User: How can a minibinder grip a site that mixes small and bulky nonpolar side chains with charges of both signs? The target is an ATP-cone domain-containing protein from Katanobacteria.

Target sequence: MIIVKRKGHTEEYNPQKLYASVYAACLSAGESEEKAEEAAEAVTGQLTPWIREQEEVSSGAIARQAMAALTKRSPKAAFLYENHRDLS

Starting binder: SIIRRFFRTARLLGLSSMEFIKYFKEGLKDLKAVEKYLGKKSEEGLKQFKEIIEIVKNNPSLASYFDPY

Structure prediction before any mutation:
């Protein structure tokens, strides 16, 4: 069981939430639904083993790793992912 | 897929992905609180929104797709 620390609470790690983060960012970058699915699957698959090695991790740390992995595939999507989280 | 349908619904309502997630979380708690506003944006969008709400209520694990990191 891996604990994700979020703003104001904790929860178990859920790869669907990471998938959705990447998917939304790819759509925002103008990528097709198929490309967004491919990226979301790839980033989630890449990060899940690393997350499972942690006893706990912040959602911010997950997001930073997701943005780094996504940058290799789609720099625009990674930029938009960061902006979605950083909106003031 | 449900995630495709979810984000297509956001486009029907003229909402960004993050705005739509906000309203979806509110709609899961209290559909009436958001219904009038969403209906003003798109009748078809509101119809799809309500259908997805029911799907998630019947399959709570799907709610995870709508609470991204």
């Amino acid at each position: 069981m891996i604990i994700v620390k979020r703003k104001g609470h904790t929860e178990e790690y859920n790869p669907q939430k990471l998938y959705a983060s990447v998917y939304a960012a790819c759509l925002s970058a103008g990528e097709s639904e198929e490309k967004a699915e491919e990226a979301a699957e790839a980033v989630t698959g890449q990060l899940t083993p690393w997350i499972r090695e942690q006893e706990e991790v912040s959602s911010g740390a997950i997001a930073r790793q997701a943005m780094a992995a996504l940058t290799k595939r789609s720099p625009k999507a990674a930029f938009l992912y960061e902006n979605h989280r950083d909106l003031s | 897929s449900i995630i495709r349908r979810f984000f297509r619904t956001a486009r029907l309502l003229g909402l960004s992905s993050m705005e739509f997630i906000k309203y979806f979380k509110e709609g899961l708690k209290d559909l009436k609180a958001v219904e009038k506003y969403l209906g003003k944006k798109s009748e078809e969008g509101l119809k799809q929104f309500k259908e997805i709400i029911e799907i998630v209520k019947n399959n709570p694990s799907l709610a995870s797709y709508f609470d991204p990191y």

Model: It has to cover nonpolar surface while leaving polar groups a partner or access to water. All structures and binding effects discussed here come from computation rather than experiment. Each design modifies the incumbent, the best binder so far, and is compared with it.

User: Binder Arg4, in the first helix, rests against target Glu33 and forms salt bridges with Glu33 and Glu37. Would Arg4Gln help or hurt the interaction?

Model: Hurt, by prediction. Gln4 makes only a hydrogen bond to target Glu37, so this acidic patch probably prefers a positive charge.

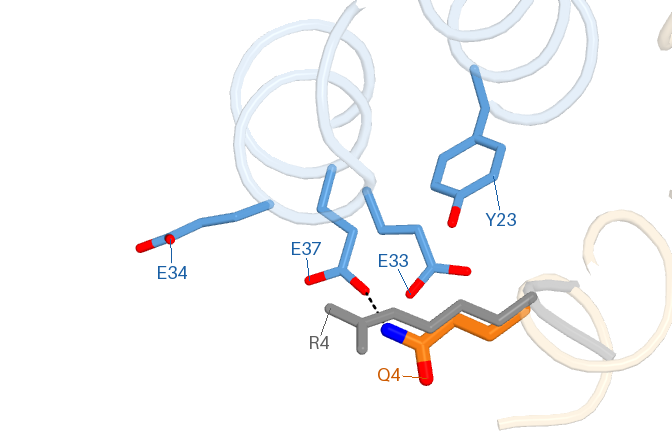
Arg4Gln, with the old side chain gray, the new one orange, and target Tyr23, Glu33, Glu34 and Glu37 blue. Dashes in these pictures mark polar contacts in a single prediction; a bond that most other predictions lack is treated as absent in the text.

User: Binder Ile3 touches target Tyr19, Ala20 and Tyr23, while Asp67, in the binder's tail, pairs with target Arg6 and Lys17. How would Ile3Thr/Asp67Asn change engagement?

Model: It weakens predicted engagement. Thr3 misses target Ala20, and Asn67 trades the salt bridges for a backbone hydrogen bond to Lys17. Either loss could be responsible.

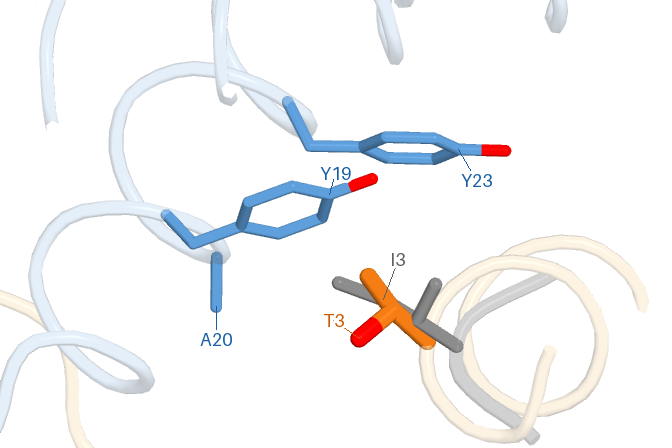
Ile3Thr beside target Tyr19, Ala20 and Tyr23.

User: The binder's terminal Tyr69 nestles among target Val4, Arg6, Tyr13, Lys17, Leu18 and Ile62, and hydrogen-bonds to the Asn14 backbone. Is the binder worse after Tyr69Glu?

Model: Yes, it is predicted to bind worse. The binder shifts, and Glu69 only grazes target Arg6, His9 and Lys17. A carboxylate seems a poor substitute for a ring in this largely nonpolar pocket.

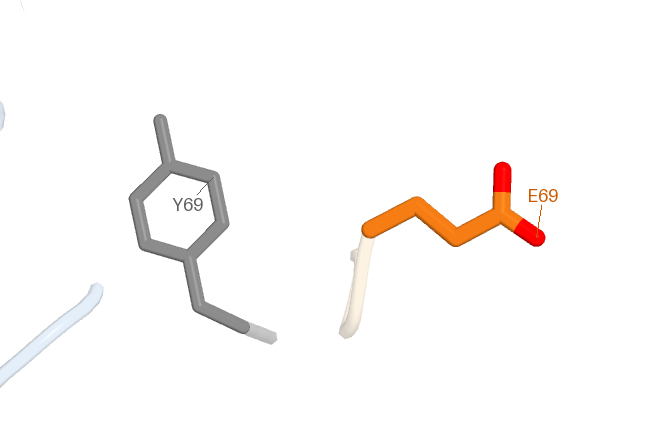
Close-up of binder Tyr69Glu.

User: Binder Phe7 lies against Tyr23, Ala24 and Leu27 on a target helix, and binder Asp67 still has its salt bridges. Would binding be better or worse after Phe7Met/Asp67Glu?

Model: Far worse, by prediction, with no reliable bound arrangement. Since glutamate keeps the charge, I suspect the lost ring, but the two effects are not separated.

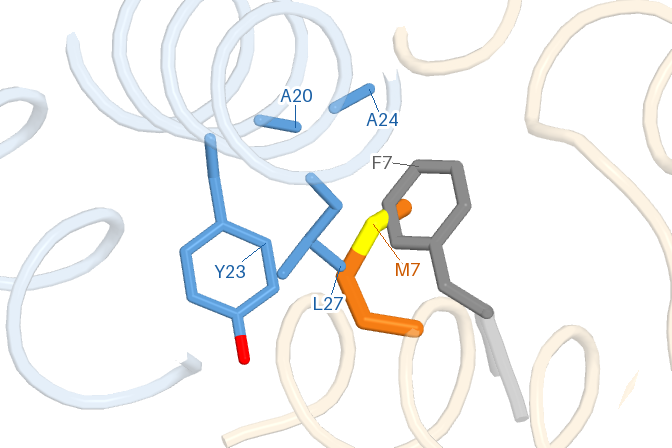
Phe7Met beside target Ala20, Tyr23, Ala24 and Leu27.

User: Ile3Glu/Phe7Val/Asp67Ile alters both of those contacts with target Tyr23, plus the tail's aspartate. Would binding get stronger?

Model: No, it is expected to weaken greatly, and the binder cannot be placed with confidence. A charge on nonpolar surface, a smaller side chain and lost salt bridges may all contribute.

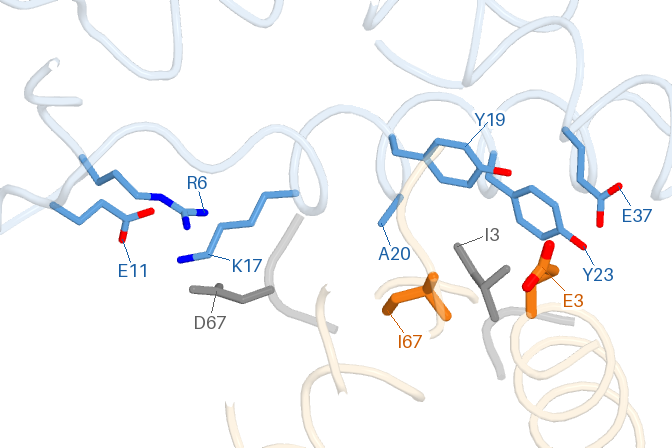
Ile3Glu and Asp67Ile with target Arg6, Lys17, Tyr19 and Tyr23.

User: Binder Tyr65, in the fifth helix, leans on target Gln16 and Tyr19. Would Tyr65His help or hurt?

Model: Neither, really: predicted binding is similar, and the starting design remains the incumbent. His65 makes no lasting contact, while binder Ser64 loses a hydrogen bond to target Asn14 and binder Tyr69 gains one to target Glu11. Either the old contacts matter little or the new one compensates.

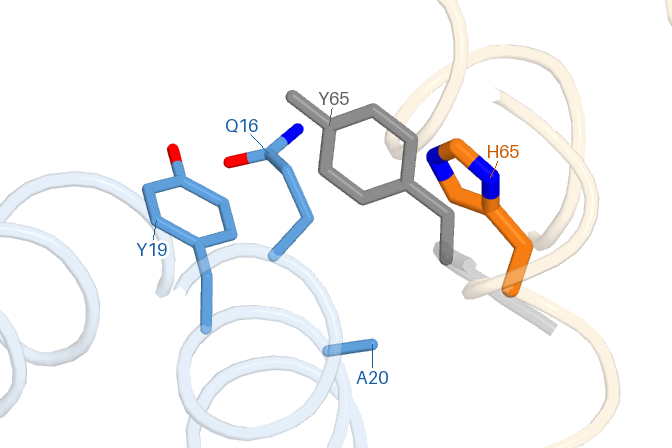
Tyr65His beside target Gln16, Tyr19 and Ala20.

User: In the binder's second helix, Ser17 brushes target Ala24 and Ser28, and Met18 touches target His84. How would Ser17Pro/Met18Pro/Tyr65Trp change engagement?

Model: It strengthens predicted engagement, and all three mutations enter the incumbent. Pro17 meets target Ala24, Pro18 covers target His84 and Leu87, and Trp65 keeps only target Gln16. The proline rings plausibly add nonpolar contact, though no single mutation can take the credit.

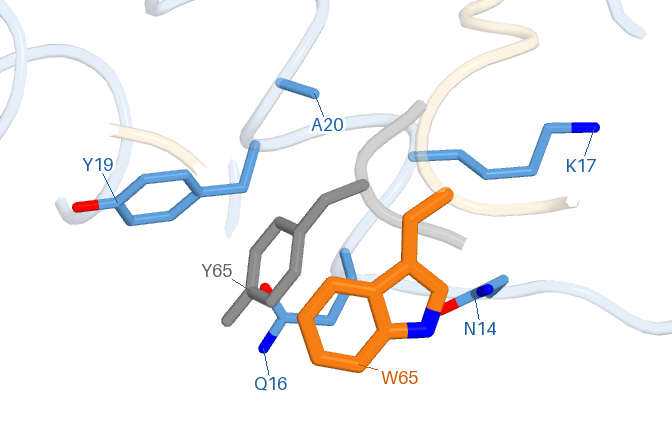
Tyr65Trp beside target Asn14, Gln16, Lys17 and Tyr19.

User: Binder Arg4 still holds the acidic patch, Phe7 the target helix, and Tyr69 the pocket. Is the binder worse after Arg4Val/Phe7Met/Tyr69Asp?

Model: Yes, predicted binding is far worse, and no convincing complex emerges. Removing the salt bridges and both rings probably leaves too little to hold it.

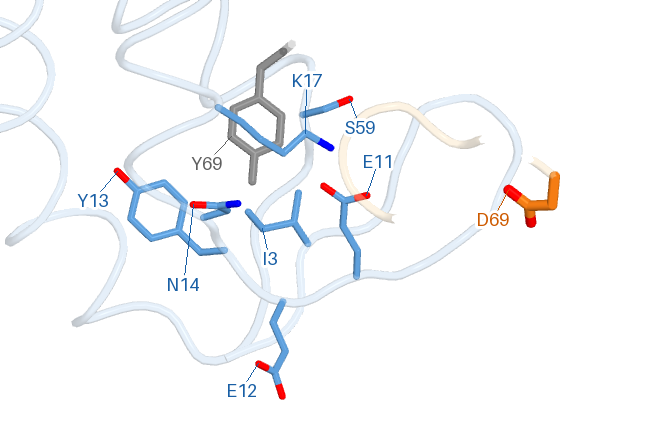
Tyr69Asp with target Ile3, Tyr13, Asn14 and Lys17.

User: Binder Pro17 touches target Ala24. Binder Asp67 now pairs with target Lys5, contacts Lys17 and sits near the like-charged Glu11. Would binding be better or worse after Pro17Glu/Asp67Lys?

Model: Better, by prediction, so both are carried forward. Glu17 lies along target Ala24 and Leu27 and hydrogen-bonds to Ser28. Lys67 keeps a backbone hydrogen bond to target Lys17 but loses the salt bridge and approaches positive Arg6. The gain may reflect Glu17's reach, relief of repulsion from target Glu11, or both.

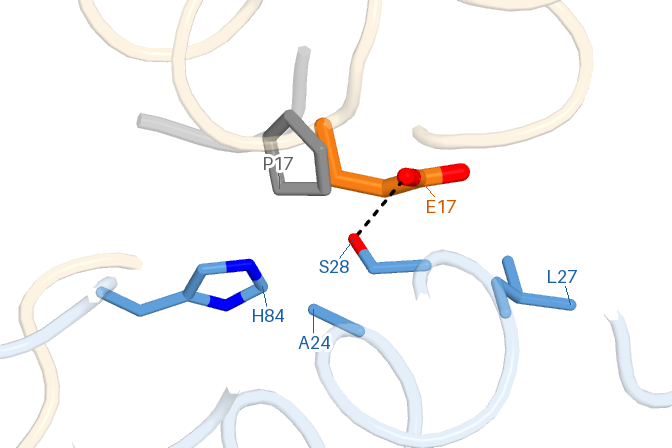
Pro17Glu beside target Ala24, Leu27, Ser28 and His84.

User: If the binder carried Glu17Gln, neutralizing that new partner of target Ala24, Leu27 and Ser28, would binding get stronger?

Model: No, it is predicted to weaken sharply. Gln17 retains the hydrogen bond to target Ser28 but loses the packing, and binder Phe66 leaves target Ala20. The charge may help seat the side chain, though the contacts do not fully explain so large a drop.

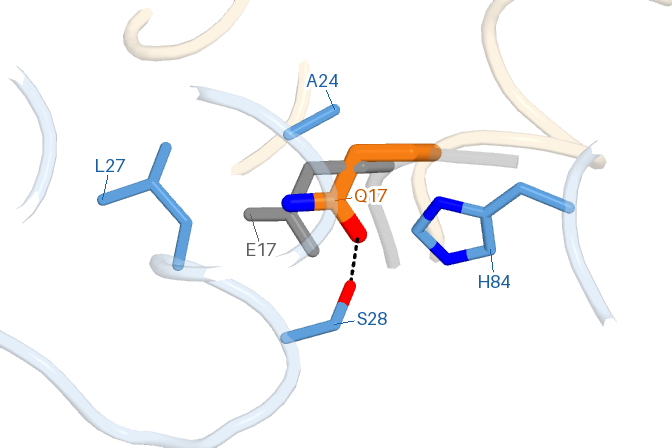
Glu17Gln beside target Ala24, Leu27, Ser28 and His84.

User: Binder Phe7 covers target Tyr23, Ala24 and Leu27, whereas binder Arg11 has no consistent partner. Would Phe7Lys/Arg11Lys help or hurt?

Model: Hurt badly, by prediction, leaving no dependable placement. A charge on the nonpolar patch is the likelier cause, although position 7 does not change alone.

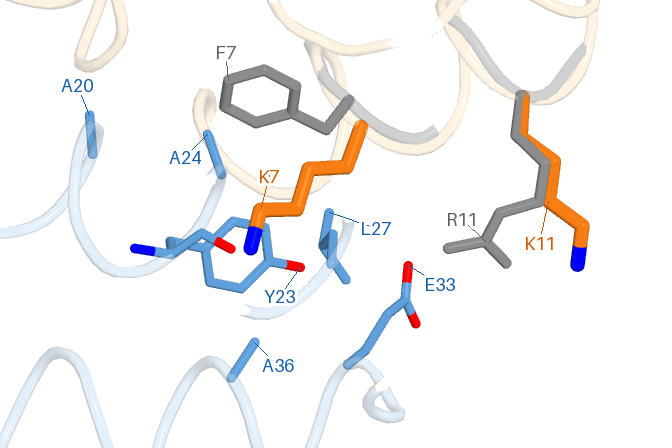
Phe7Lys/Arg11Lys with target Tyr23, Ala24, Leu27 and Glu33.

User: Binder Ser64 skims target Lys17, while binder Tyr69 sits among target Tyr13, Lys17, Leu18, Ser59 and Ile62. How would Ser64Tyr/Tyr69Pro change engagement?

Model: It greatly weakens modelled engagement, and the bound geometry becomes uncertain. Proline probably cannot fill the pocket, and extra bulk at position 64 may also interfere.

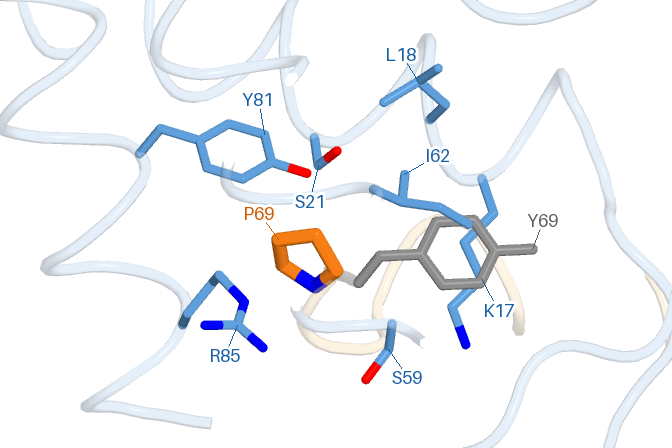
Tyr69Pro with target Lys17, Leu18, Ile62 and Arg85.

User: Ile3Met/Ser64Asp/Tyr69Glu changes those same two positions, plus the isoleucine against target Tyr19, Ala20 and Tyr23. Is this binder worse than the incumbent?

Model: Yes, far worse in the predictions, with no trustworthy contacts to read. Tyr69Glu is already unfavorable alone, which makes it a likely contributor.

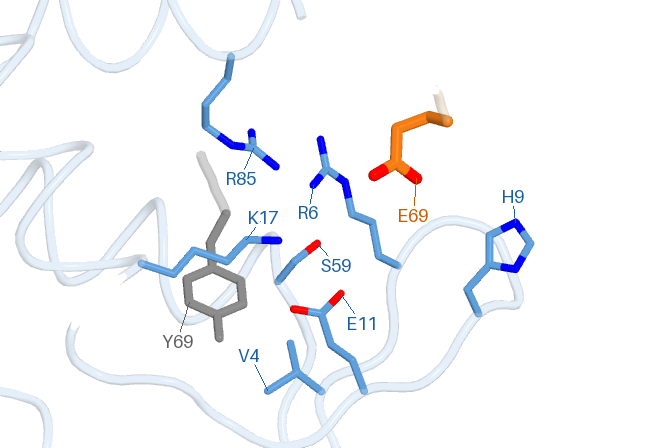
Tyr69Glu with target Arg6, His9, Lys17 and Arg85.

User: Binder Ile2, in the first helix, has no stable contact with the target. Would binding be better or worse after Ile2Phe?

Model: Better, as computed, so Phe2 joins the incumbent. It has no stable target contact either, although binder Pro68 regains contact with target Ser21. The effect may be indirect, and the contacts offer no clear explanation.

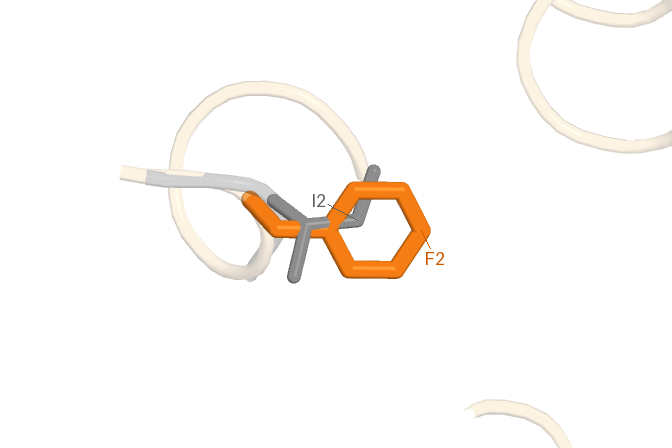
Close-up of binder Ile2Phe.

User: Binder Arg8 forms a salt bridge with target Glu33, and binder Tyr69 now touches target Ile3, Tyr13, Lys17, Ser59 and Ile62. With Arg8Lys/Tyr69Leu, would binding get stronger?

Model: No, it is expected to become much weaker. Lys8 preserves the salt bridge, but Leu69 touches only target Lys17 and loses the hydrogen bonds to Asn14 and Arg85. That suggests the pocket needs more than a greasy side chain.

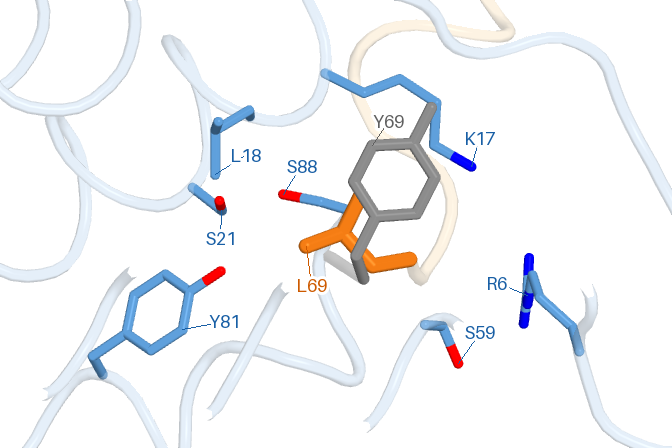
Tyr69Leu with target Lys17, Leu18, Ser21 and Ser59.

User: Binder Pro18 rests on target His84 and Leu87. Would Pro18Gly help or hurt?

Model: Hurt, by prediction, so proline stays. Gly18 keeps neither contact, presumably because it has no side chain, and it may also loosen the helix.

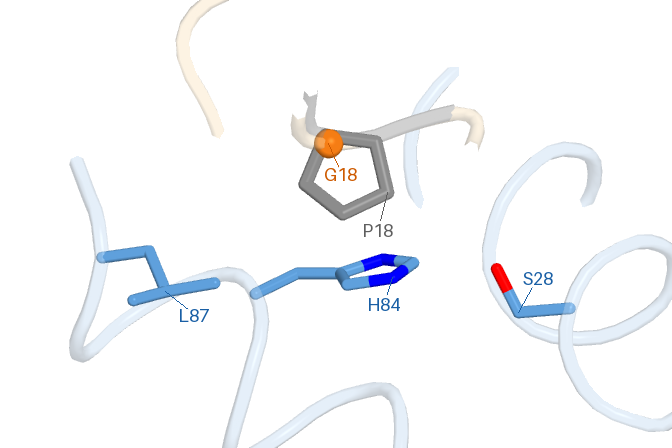
Pro18Gly beside target Ser28, His84 and Leu87.

User: Which design is best overall, and what does this target want?

Model: The incumbent carrying Ile2Phe/Ser17Glu/Met18Pro/Tyr65Trp/Asp67Lys is predicted to bind far better than the start, with a confidently modelled interface.

Its sequence: SFIRRFFRTARLLGLSEPEFIKYFKEGLKDLKAVEKYLGKKSEEGLKQFKEIIEIVKNNPSLASWFKPY

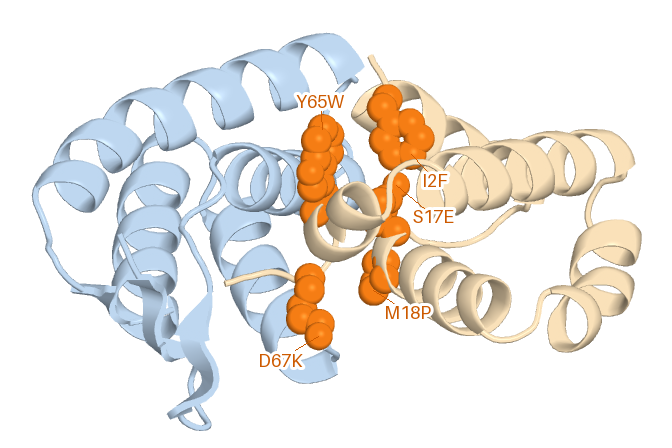
The final complex, with the target pale blue, the binder pale orange, and side chains that differ from the start as orange spheres.

The predictions favor tyrosine at binder position 69, filling the pocket by target Tyr13, Lys17 and Ile62 and hydrogen-bonding to the Asn14 backbone. In the binder's first helix, they favor nonpolar Ile3 and Phe7 against the target helix from Tyr19 to Leu27, though neither is mutated alone, with positive Arg4 and Arg8 facing the acidic patch around target Glu33. In its second helix, they favor Glu17 across target Ala24, Leu27 and Ser28, and Pro18 against target His84 and Leu87. Binder Phe2 is preferred for unclear reasons, position 65 appears tolerant, and position 67 need not be acidic.

The changes to avoid, by these predictions, are replacing binder Tyr69, neutralizing Arg4 or Glu17, stripping the side chain from position 18, and probably putting small or charged residues at positions 3 and 7.